Researcher: A phenylalanine sits beside an arginine on a helix of this Actinomycetes esterase, at a site of helices and loops facing a 63-residue minibinder.

The target sequence is: MPGITDGLDPELAAAFAAVPKAANGTLLDLSDIPGLRAQMRAAVSTSAPDPRVEIETRHIPREDGTELEVVLYRPAGATQVLPVLLWFHAGAQVLGEDARADDAYHTGLALDLGCVLAAVVYRLAPETPAPGAAEDGYLAYTHLVARAGAYRIDPDRIGLAGASGGGAPAAATALMVRDRNDPRPCLLGLLYPMLDDRLETPSSFEITAEVVLARPDIQLAWAAVLGDRVGKDVHPYAAPGRATDLAGLPDTFVAVAQFDVLRDEGMEFARSLNAAGVPADLHLYARAFHAWDRFAPASALSRAFEQTWRDFLRRNLHRS

The starting binder is: MEDMTPEERREYTRRLVEERYKKFKERGNEGNEEILQFLVITFLAAVFGMHVADDVIEKLKRL

Folding the sequences together gives this model.
């Protein structure tokens, strides 16, 4: 199997060549999740809040007595009712313990979109197997709808969006909202999403060298997410790529990268949405690798993706 | 470094990791899993816009 370096966009190839690789030859090695978490906690510290946003942490009780944390980023001085983007972070559903670690990204979205960015600190695998993360997304969504006046937000303009591993709980939350007859979200945004535990797509076999995420790492992530259910039938709330009925989901944006294990499952989800009558944008970024926009934000390809993606969000969050 | 904006600090940290990783490879040290993993994790933190701890940056400078 050829490596991807020769096929990458030149700016992305330069950035990719500079990326340190884990011992297994990929960027990330998921064989020791507790060790990775400990090292990430040790590597980061708290920064001063950006004065352009007001940051508020809310604790929402779950039925079992534990609490869901949601961190809200509201443009400073915005007293009017705003739309909300409910954000589902990357990290293969096993990393991403602290929303405040990604303050700069959350702040940028809130300010650029003119919305409240609501970062869901969803429970992580393996401690909480799927669909626990999706249930957290659903709880956050319904809480915001029910309390919209108190938050100064518009309950008819709450979008759901997730990147990579966060794609699963974002999509599953949309399914739960539909299935439970709650008010429909105004959009679903899926950025190079992890959706399908089966890993039977051509991209999941063919993109094997010099990659950000390798097939074995995705397999390890799904093993953590599913526990005893690996290799068995699982509910679409755990693996949304298994859903056969996508009718009633909101207008959806799907972006995928050419050189990504997850490419084809994202494309298939968009195809299935369209087949079900759901308006779905699908953007395949030729010559890109998984999460290229985070690794090479100044590249022309990353700027083009960011503009297209944020235009979709802006249109749907501000639709009157 | 203490006079840097958060964005300048992240870019500085990213560049420092890249430089140290290049030297790490040139020295033939890829078998040192502890240092490799430190470089990988610090790179991820910087790339994803996180505030990398001061003691981590100081450790980078000494590699």
């Amino acid at each position: 199997m050829p490596g991807i370096t020769d096929g990458l966009d030149p700016e992305l190839a330069a950035a990719f060549a500079a990326v340190p690789k884990a011992a297994n030859g990929t960027l990330l090695d998921l064989s020791d999740i507790p060790g990775l978490r400990a090292q990430m906690r040790a590597a980061v510290s708290t920064s001063a809040p950006d004065p352009r946003v007001e940051i508020e942490t809310r604790h929402i009780p779950r039925e079992d007595g534990t609490e869901l944390e949601v961190v809200l980023y509201r443009p400073a001085g915005a007293t009017q009712v705003l739309p909300v983007l409910l954000w589902f972070h990357a990290g293969a559903q096993v990393l991403g313990e602290d929303a405040r670690a990604d303050d700069a990204y959350h702040t940028g979205l809130a300010l650029d979109l003119g919305c409240v960015l609501a970062a869901v600190v969803y429970r992580l695998a393996p401690e909480t197997p799927a669909p626990g993360a999706a249930e957290d997304g659903y709880l956050a969504y319904t809480h915001l709808v029910a309390r919209a006046g108190a938050y100064r937000i518009d309950p008819d303009r709450i979008g759901l969006a997730g990147a990579s591993g966060g794609g699963a709980p974002a999509a599953a939350t949309a399914l739960m909202v539909r299935d439970r007859n709650d008010p429909r979200p105004c959009l679903l945004g899926l950025l190079y999403p992890m959706l399908d535990d089966r890993l039977e797509t051509p991209s999941s076999f063919e993109i094997t060298a010099e990659v950000v995420l390798a097939r074995p790492d995705i397999q390890l992530a799904w093993a953590a997410v599913l526990g005893d259910r690996v290799g068995k039938d699982v509910h679409p709330y755990a693996a949304p790529g298994r859903a056969t009925d996508l009718a009633g989901l909101p207008d959806t944006f799907v972006a995928v990268a050419q050189f990504d294990v997850l490419r084809d499952e994202g494309m298939e989800f968009a195809r299935s949405l369209n087949a079900a009558g759901v308006p779905a944008d699908l953007h395949l970024y030729a010559r890109a690798f998984h999460a290229w926009d985070r690794f090479a934000p100044a590249s022309a390809l990353s700027r083009a993706f960011e503009q297209t993606w944020r235009d979709f969000l802006r249109r749907n969050l501000h639709r009157s | 470094m203490e006079d840097m904006t958060p964005e300048e600090r992240r870019e500085y940290t990213r560049r420092l990791v890249e430089e140290r990783y290049k030297k790490f490879k040139e020295r033939g040290n890829e078998g040192n899993e502890e240092i490799l993993q430190f470089l990988v994790i610090t790179f991820l933190a910087a790339v994803f816009g996180m505030h990398v701890a001061d003691d981590v940056i100081e450790k980078l400078k000494r590699l």

How do they meet?

Modeller: Every structure and outcome here is computed, with nothing measured. That phenylalanine is the target's Phe295. The binder's second helix lies against it and against target Val19 to Ala23, Leu27, Gln39 and Met40. The binder loop that follows runs along target Ala43 to Ser47.

Researcher: What does T13I/V47L/A53S do?

Modeller: The modelled interaction gets stronger, and this design becomes the current lead. In the binder's loop, Ser53 keeps alanine's backbone hydrogen bond with target Ala43, while its hydroxyl reaches the backbone of target Ala42. Binder Leu47 rests against target Phe295, though it lacks valine's contact with Arg294. Position 13, in the first helix, makes no lasting contact either way. Elsewhere, binder Gln37 gains a hydrogen bond to target Asp29, and binder Arg14 loses one to Phe295. The serine plausibly helps, but no single replacement can take the credit.

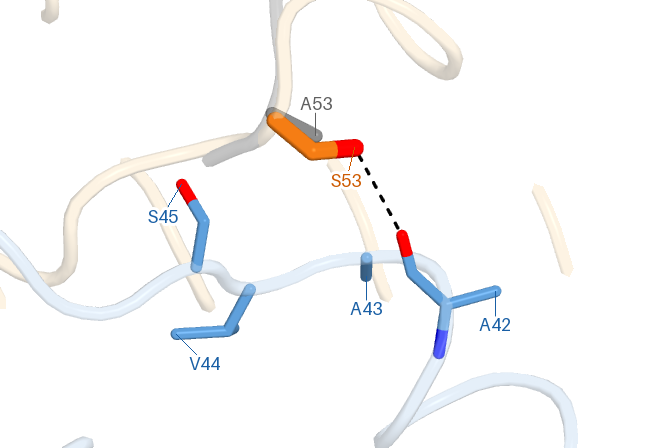
A53S beside target Ala42 to Ser45, with the old side chain gray, the new one orange and target residues blue. The close-ups each come from a single predicted structure, whose polar contacts are dashed; a bond that most other predictions lack is treated as absent in the text.

Researcher: And E18Q on that lead?

Modeller: It is computed to be favorable and is carried forward. Glu18, in the binder's first helix, only grazes target Ala18, whereas Gln18 forms a hydrogen bond to its backbone. An amide can donate a hydrogen to a backbone carbonyl and a charged carboxylate cannot, which probably explains the gain.

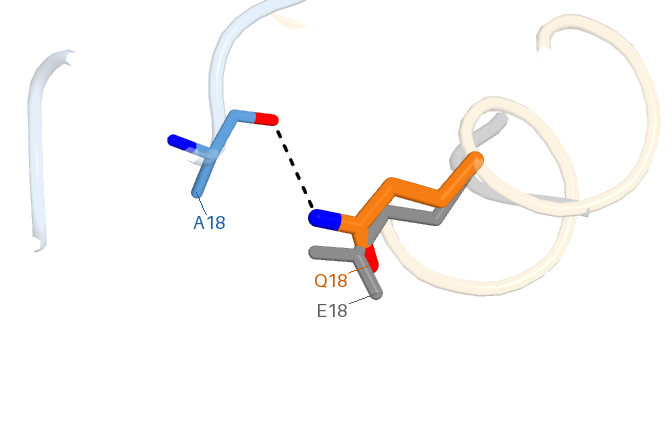
E18Q beside target Ala18.

Researcher: How does E34D/T42V/A46L fare?

Modeller: The modelled interaction gets weaker, so the lead stays. All these positions are in the binder's second helix. The backbone of Glu34 hydrogen-bonds to target Gln39, but Asp34 has no stable contact, and positions 42 and 46 have none before or after. Binder Gln18 and Tyr21 also lose their hydrogen bonds to the backbones of target Ala18 and Lys21.

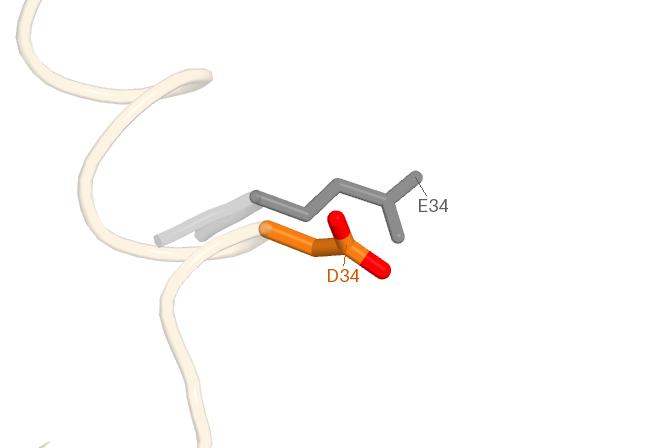
E34D, with the old binder laid onto the new pose and no target residue near enough to draw.

Researcher: What about E34D alone?

Modeller: That is computed to be strongly unfavorable. The bond to target Gln39 disappears again. Since it comes from the binder's backbone, the effect is presumably indirect, perhaps because aspartate suits a helix less well than glutamate. The milder setback in the previous design suggests that T42V/A46L partly compensates, though the contacts don't show how.

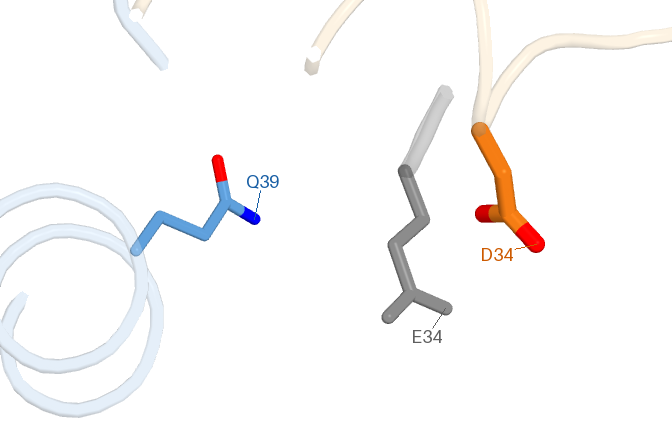
E34D beside target Gln39.

Researcher: What happens with F38M/F43L/L44N?

Modeller: The modelled interaction becomes much weaker than the lead's. In the binder's second helix, Met38 loses phenylalanine's light touch on target Gln39, and Leu43 keeps target Val19 and Pro20 but no longer reaches Ala18. Binder Leu44 lies against target Phe295, while Asn44 meets target Leu27 instead. The hydrogen bonds from binder Gln18 and Tyr21 go too. A smaller side chain and a polar amide probably cover this greasy patch poorly, although their effects can't be separated.

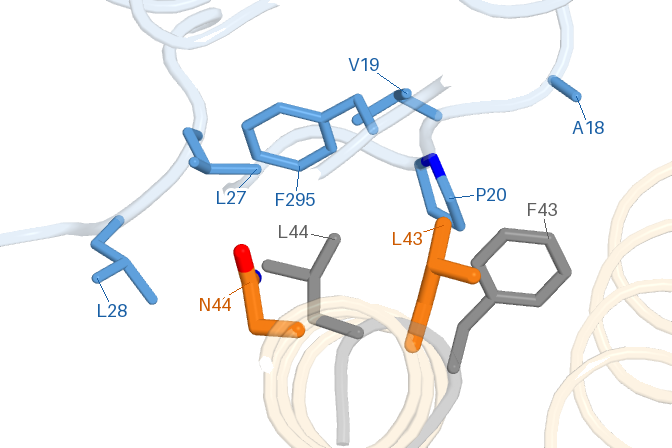
F43L/L44N among target Ala18, Val19, Pro20, Leu27, Leu28 and Phe295.

Researcher: And Q18V/Y21K/I41Y?

Modeller: It is computed to be highly unfavorable, and the binder has no reliable placement, so only the old contacts can guide us. Valine cannot make binder Gln18's side-chain hydrogen bond. Lysine removes the Tyr21 ring that covers target Pro20. Binder Ile41, in the second helix, nestles among target Leu28, Gln39 and Met40, where tyrosine may be too bulky. Any of these could contribute.

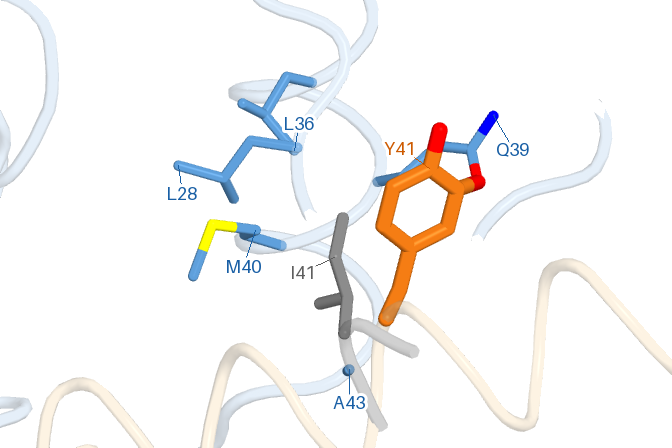
I41Y among target Leu28, Leu36, Gln39, Met40 and Ala43.

Researcher: How does Y21V/L36A/V56D compare with the lead?

Modeller: Its modelled interaction is far weaker, with no trustworthy arrangement of the complex. In the lead, binder Tyr21 engages target Pro20 and Lys21, binder Leu36 leans on target Lys21 and Ala22, and Val56 in the binder's third helix meets target Ala43. Shrinking the first two and putting a charge on the third probably strips away nonpolar contact across all three helices.

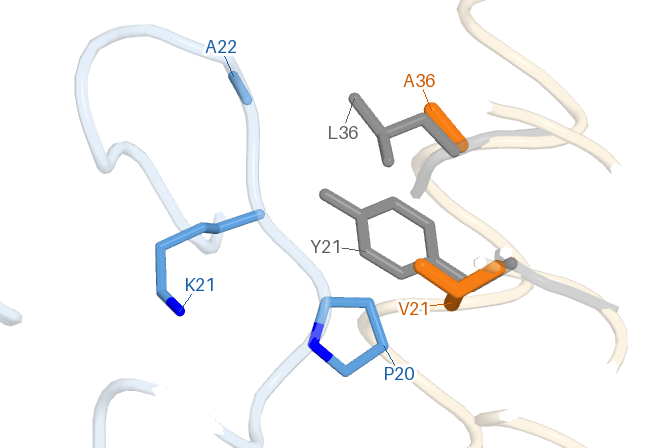
Y21V/L36A near target Pro20, Lys21 and Ala22, with the variant laid onto the earlier design's pose.

Researcher: What does I57V do?

Modeller: The modelled interaction gets much weaker. Neither side chain at this third-helix position holds a contact with the target, yet the binder shifts. Its Gln18 and Tyr21 lose their hydrogen bonds, and its Val40 exchanges target Leu27 for Ala22. Isoleucine's extra carbon may support the binder's own fold, but direct contacts don't explain the result.

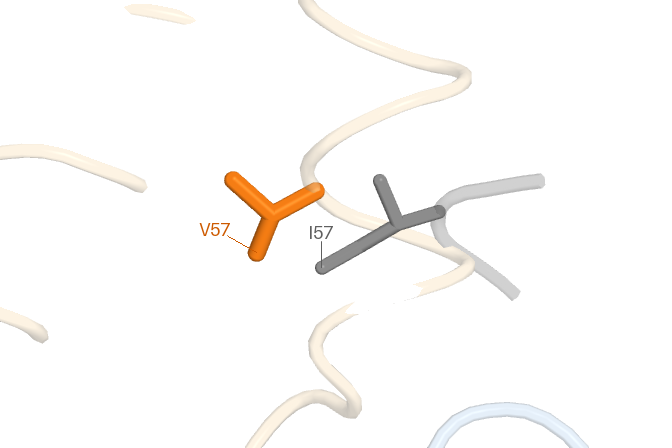
I57V, with no target residue near enough to draw.

Researcher: And F48D/M50I?

Modeller: The pair is computed to be very unfavorable, leaving the binder's position uncertain. In the lead, Phe48 at the end of the second helix lies against target Arg294 and Phe295, and Met50 in the binder's loop reaches target Val44 and Ala101. Aspartate lacks the ring's broad surface, and branched isoleucine lacks methionine's flexible reach, so either could be responsible.

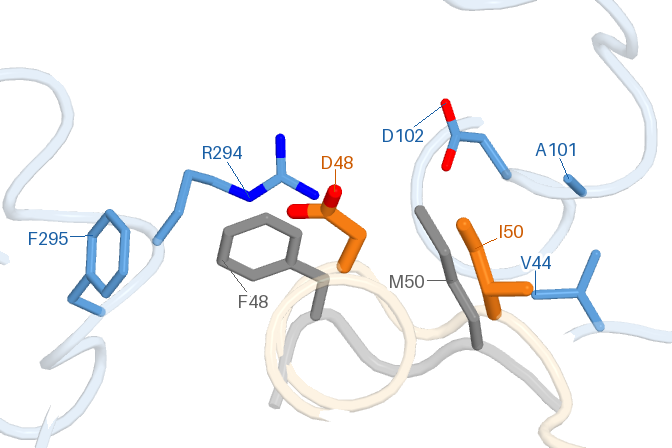
F48D/M50I near target Val44, Ala101, Asp102, Arg294 and Phe295.

Researcher: What comes of F38L/L44Q/L47E?

Modeller: A much weaker modelled interaction. Binder Leu38 loses the faint contact with target Gln39. Binder Gln44 trades leucine's contact with target Phe295 for contact with Leu27, including a hydrogen bond to its backbone. Binder Glu47 still touches Phe295, but sets a charge against the ring. Binder Gln18 and Tyr21 lose their bonds as well. The new hydrogen bond apparently can't make up for these changes.

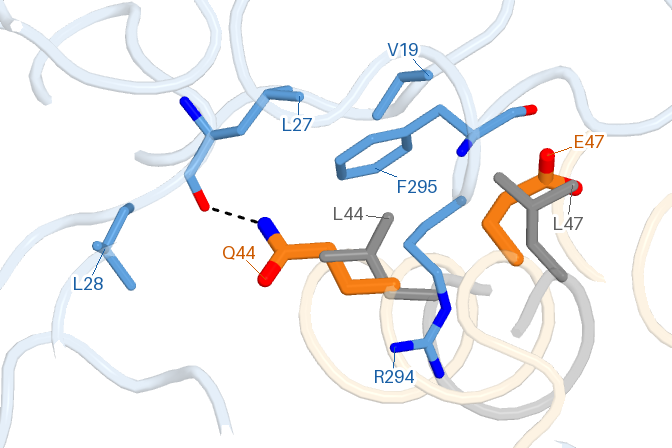
L44Q/L47E among target Val19, Leu27, Leu28, Arg294 and Phe295.

Researcher: How about I41E/F48E/M50R?

Modeller: This design is computed to be strongly unfavorable, and no dependable complex emerges. Charges replace binder Ile41 beside target Leu28 and Met40, binder Phe48 beside target Phe295, and binder Met50 beside target Val44. Burying them would mean shedding water against largely nonpolar partners, a likely reason for the loss.

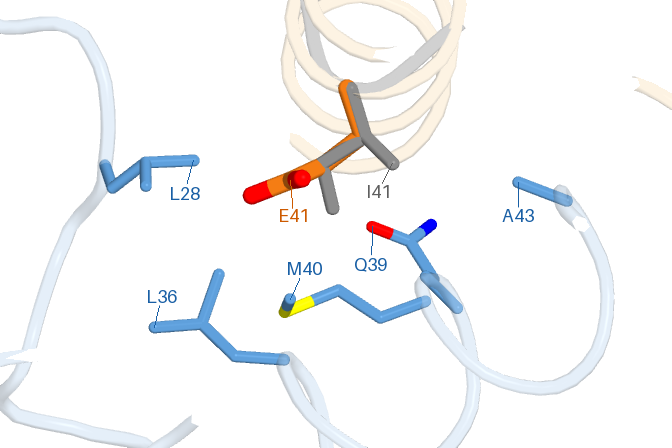
I41E near target Leu28, Leu36, Gln39, Met40 and Ala43, with the variant laid onto the earlier design's pose.

Researcher: And Q37D/L47N/H51Y?

Modeller: The modelled interaction weakens greatly. Gln37, in the binder's second helix, hydrogen-bonds to target Gln39 and the Asp29 backbone and touches target Leu36. The shorter Asp37 merely brushes Gln39. Binder Asn47 stays against target Phe295, though it is more polar than leucine. In the loop, Tyr51 keeps histidine's backbone bond with target Ser45 and its contacts with Ser45 and Ser47, while binder Ser53 loses its bond to target Ala42. The contacts point most to Q37D, but it isn't tested alone.

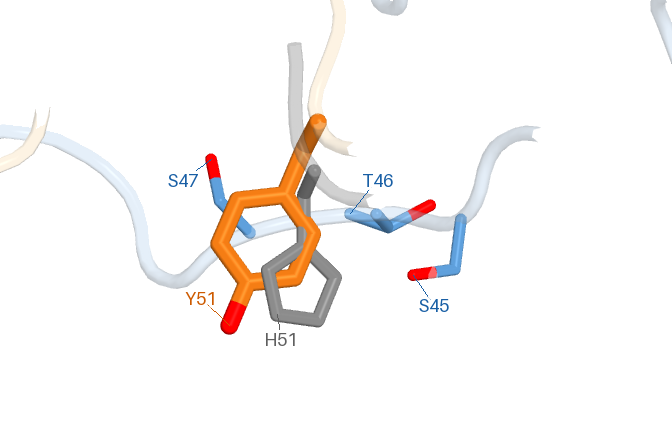
H51Y beside target Ser45, Thr46 and Ser47.

Researcher: What does V56A/K59F do?

Modeller: The modelled interaction gets stronger, making this the current lead. Both replacements are in the binder's third helix. Where Val56 sits against target Ala43, Ala56 only skims Ala42 and Ala43, and position 59 has no lasting contact as lysine or phenylalanine. Binder Phe38, however, now settles against target Gln39 and Ala43. The smaller alanine may make room for that ring, or Phe59 may help position it.

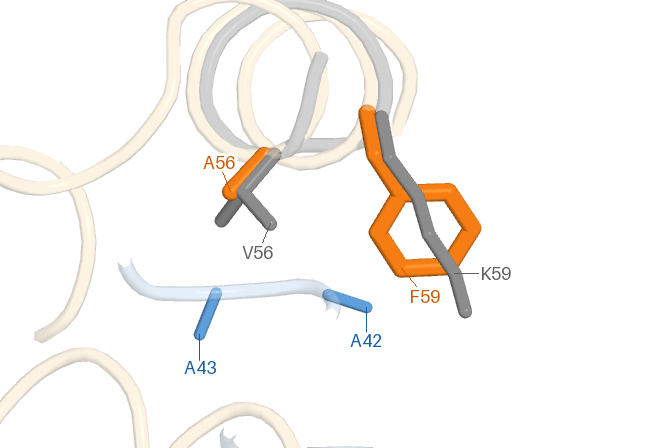
V56A/K59F with target Ala42 and Ala43.

Researcher: And L36V/L47Y/F48E on that lead?

Modeller: It is computed to be very unfavorable and isn't kept. Binder Val36 touches target Lys21 and Ala22, where leucine touches Ala22 and Ala23, and binder Tyr47 remains against target Phe295. Binder Glu48 forms a salt bridge with target Arg294, but gives up the backbone hydrogen bond to it and the contact with Phe295. It also lies near the like charge of target Asp102. Repulsion and lost aromatic contact may outweigh the salt bridge, though the other replacements could contribute.

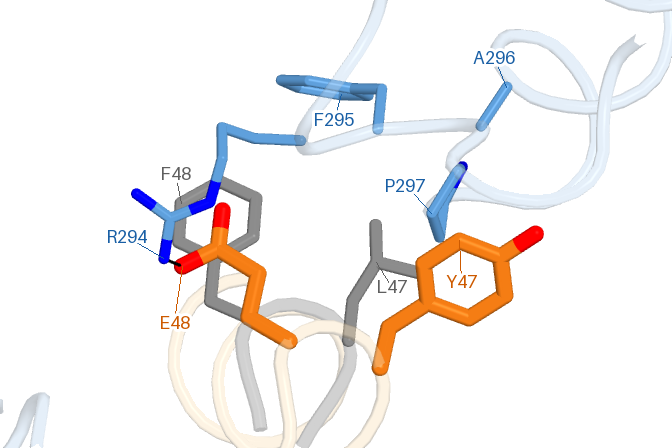
L47Y/F48E beside target Arg294, Phe295, Ala296 and Pro297.

Researcher: Which design is best overall?

Modeller: The one carrying T13I/E18Q/V47L/A53S/V56A/K59F, whose modelled interaction is much stronger than the starting binder's.

Its sequence is: MEDMTPEERREYIRRLVQERYKKFKERGNEGNEEILQFLVITFLAALFGMHVSDDAIEFLKRL

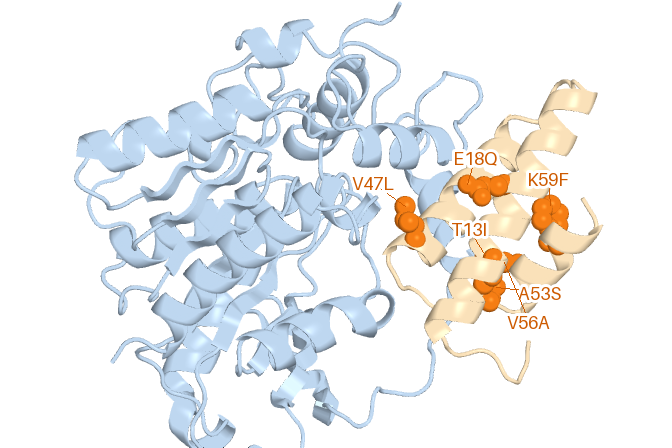
The whole final complex, with the target pale blue, the binder pale orange and side chains that differ from the start as orange spheres.

Researcher: So what does this target want from a binder?

Modeller: The predictions favor a nonpolar face on the second helix. Binder Leu44, Leu47 and Phe48 gather around target Phe295, binder Val40 and Phe43 cover target Pro20, binder Ile41 meets target Met40, and binder Phe38 lies against target Ala43, with a small residue tolerated at binder position 56.

Around that face, they favor neutral hydrogen-bond donors that reach the target's backbone: binder Gln18 to Ala18, Tyr21 to Lys21, Gln37 to Leu27 and Asp29, and Ser53 to Ala42.

They disfavor designs with charged or amide side chains on the nonpolar face, even when a hydrogen bond or salt bridge appears, though that evidence comes from combined replacements. The single replacements give the clearest guidance: the predictions prefer glutamine to glutamate at binder position 18, and argue against shortening Glu34 to aspartate or Ile57 to valine, however conservative those changes look.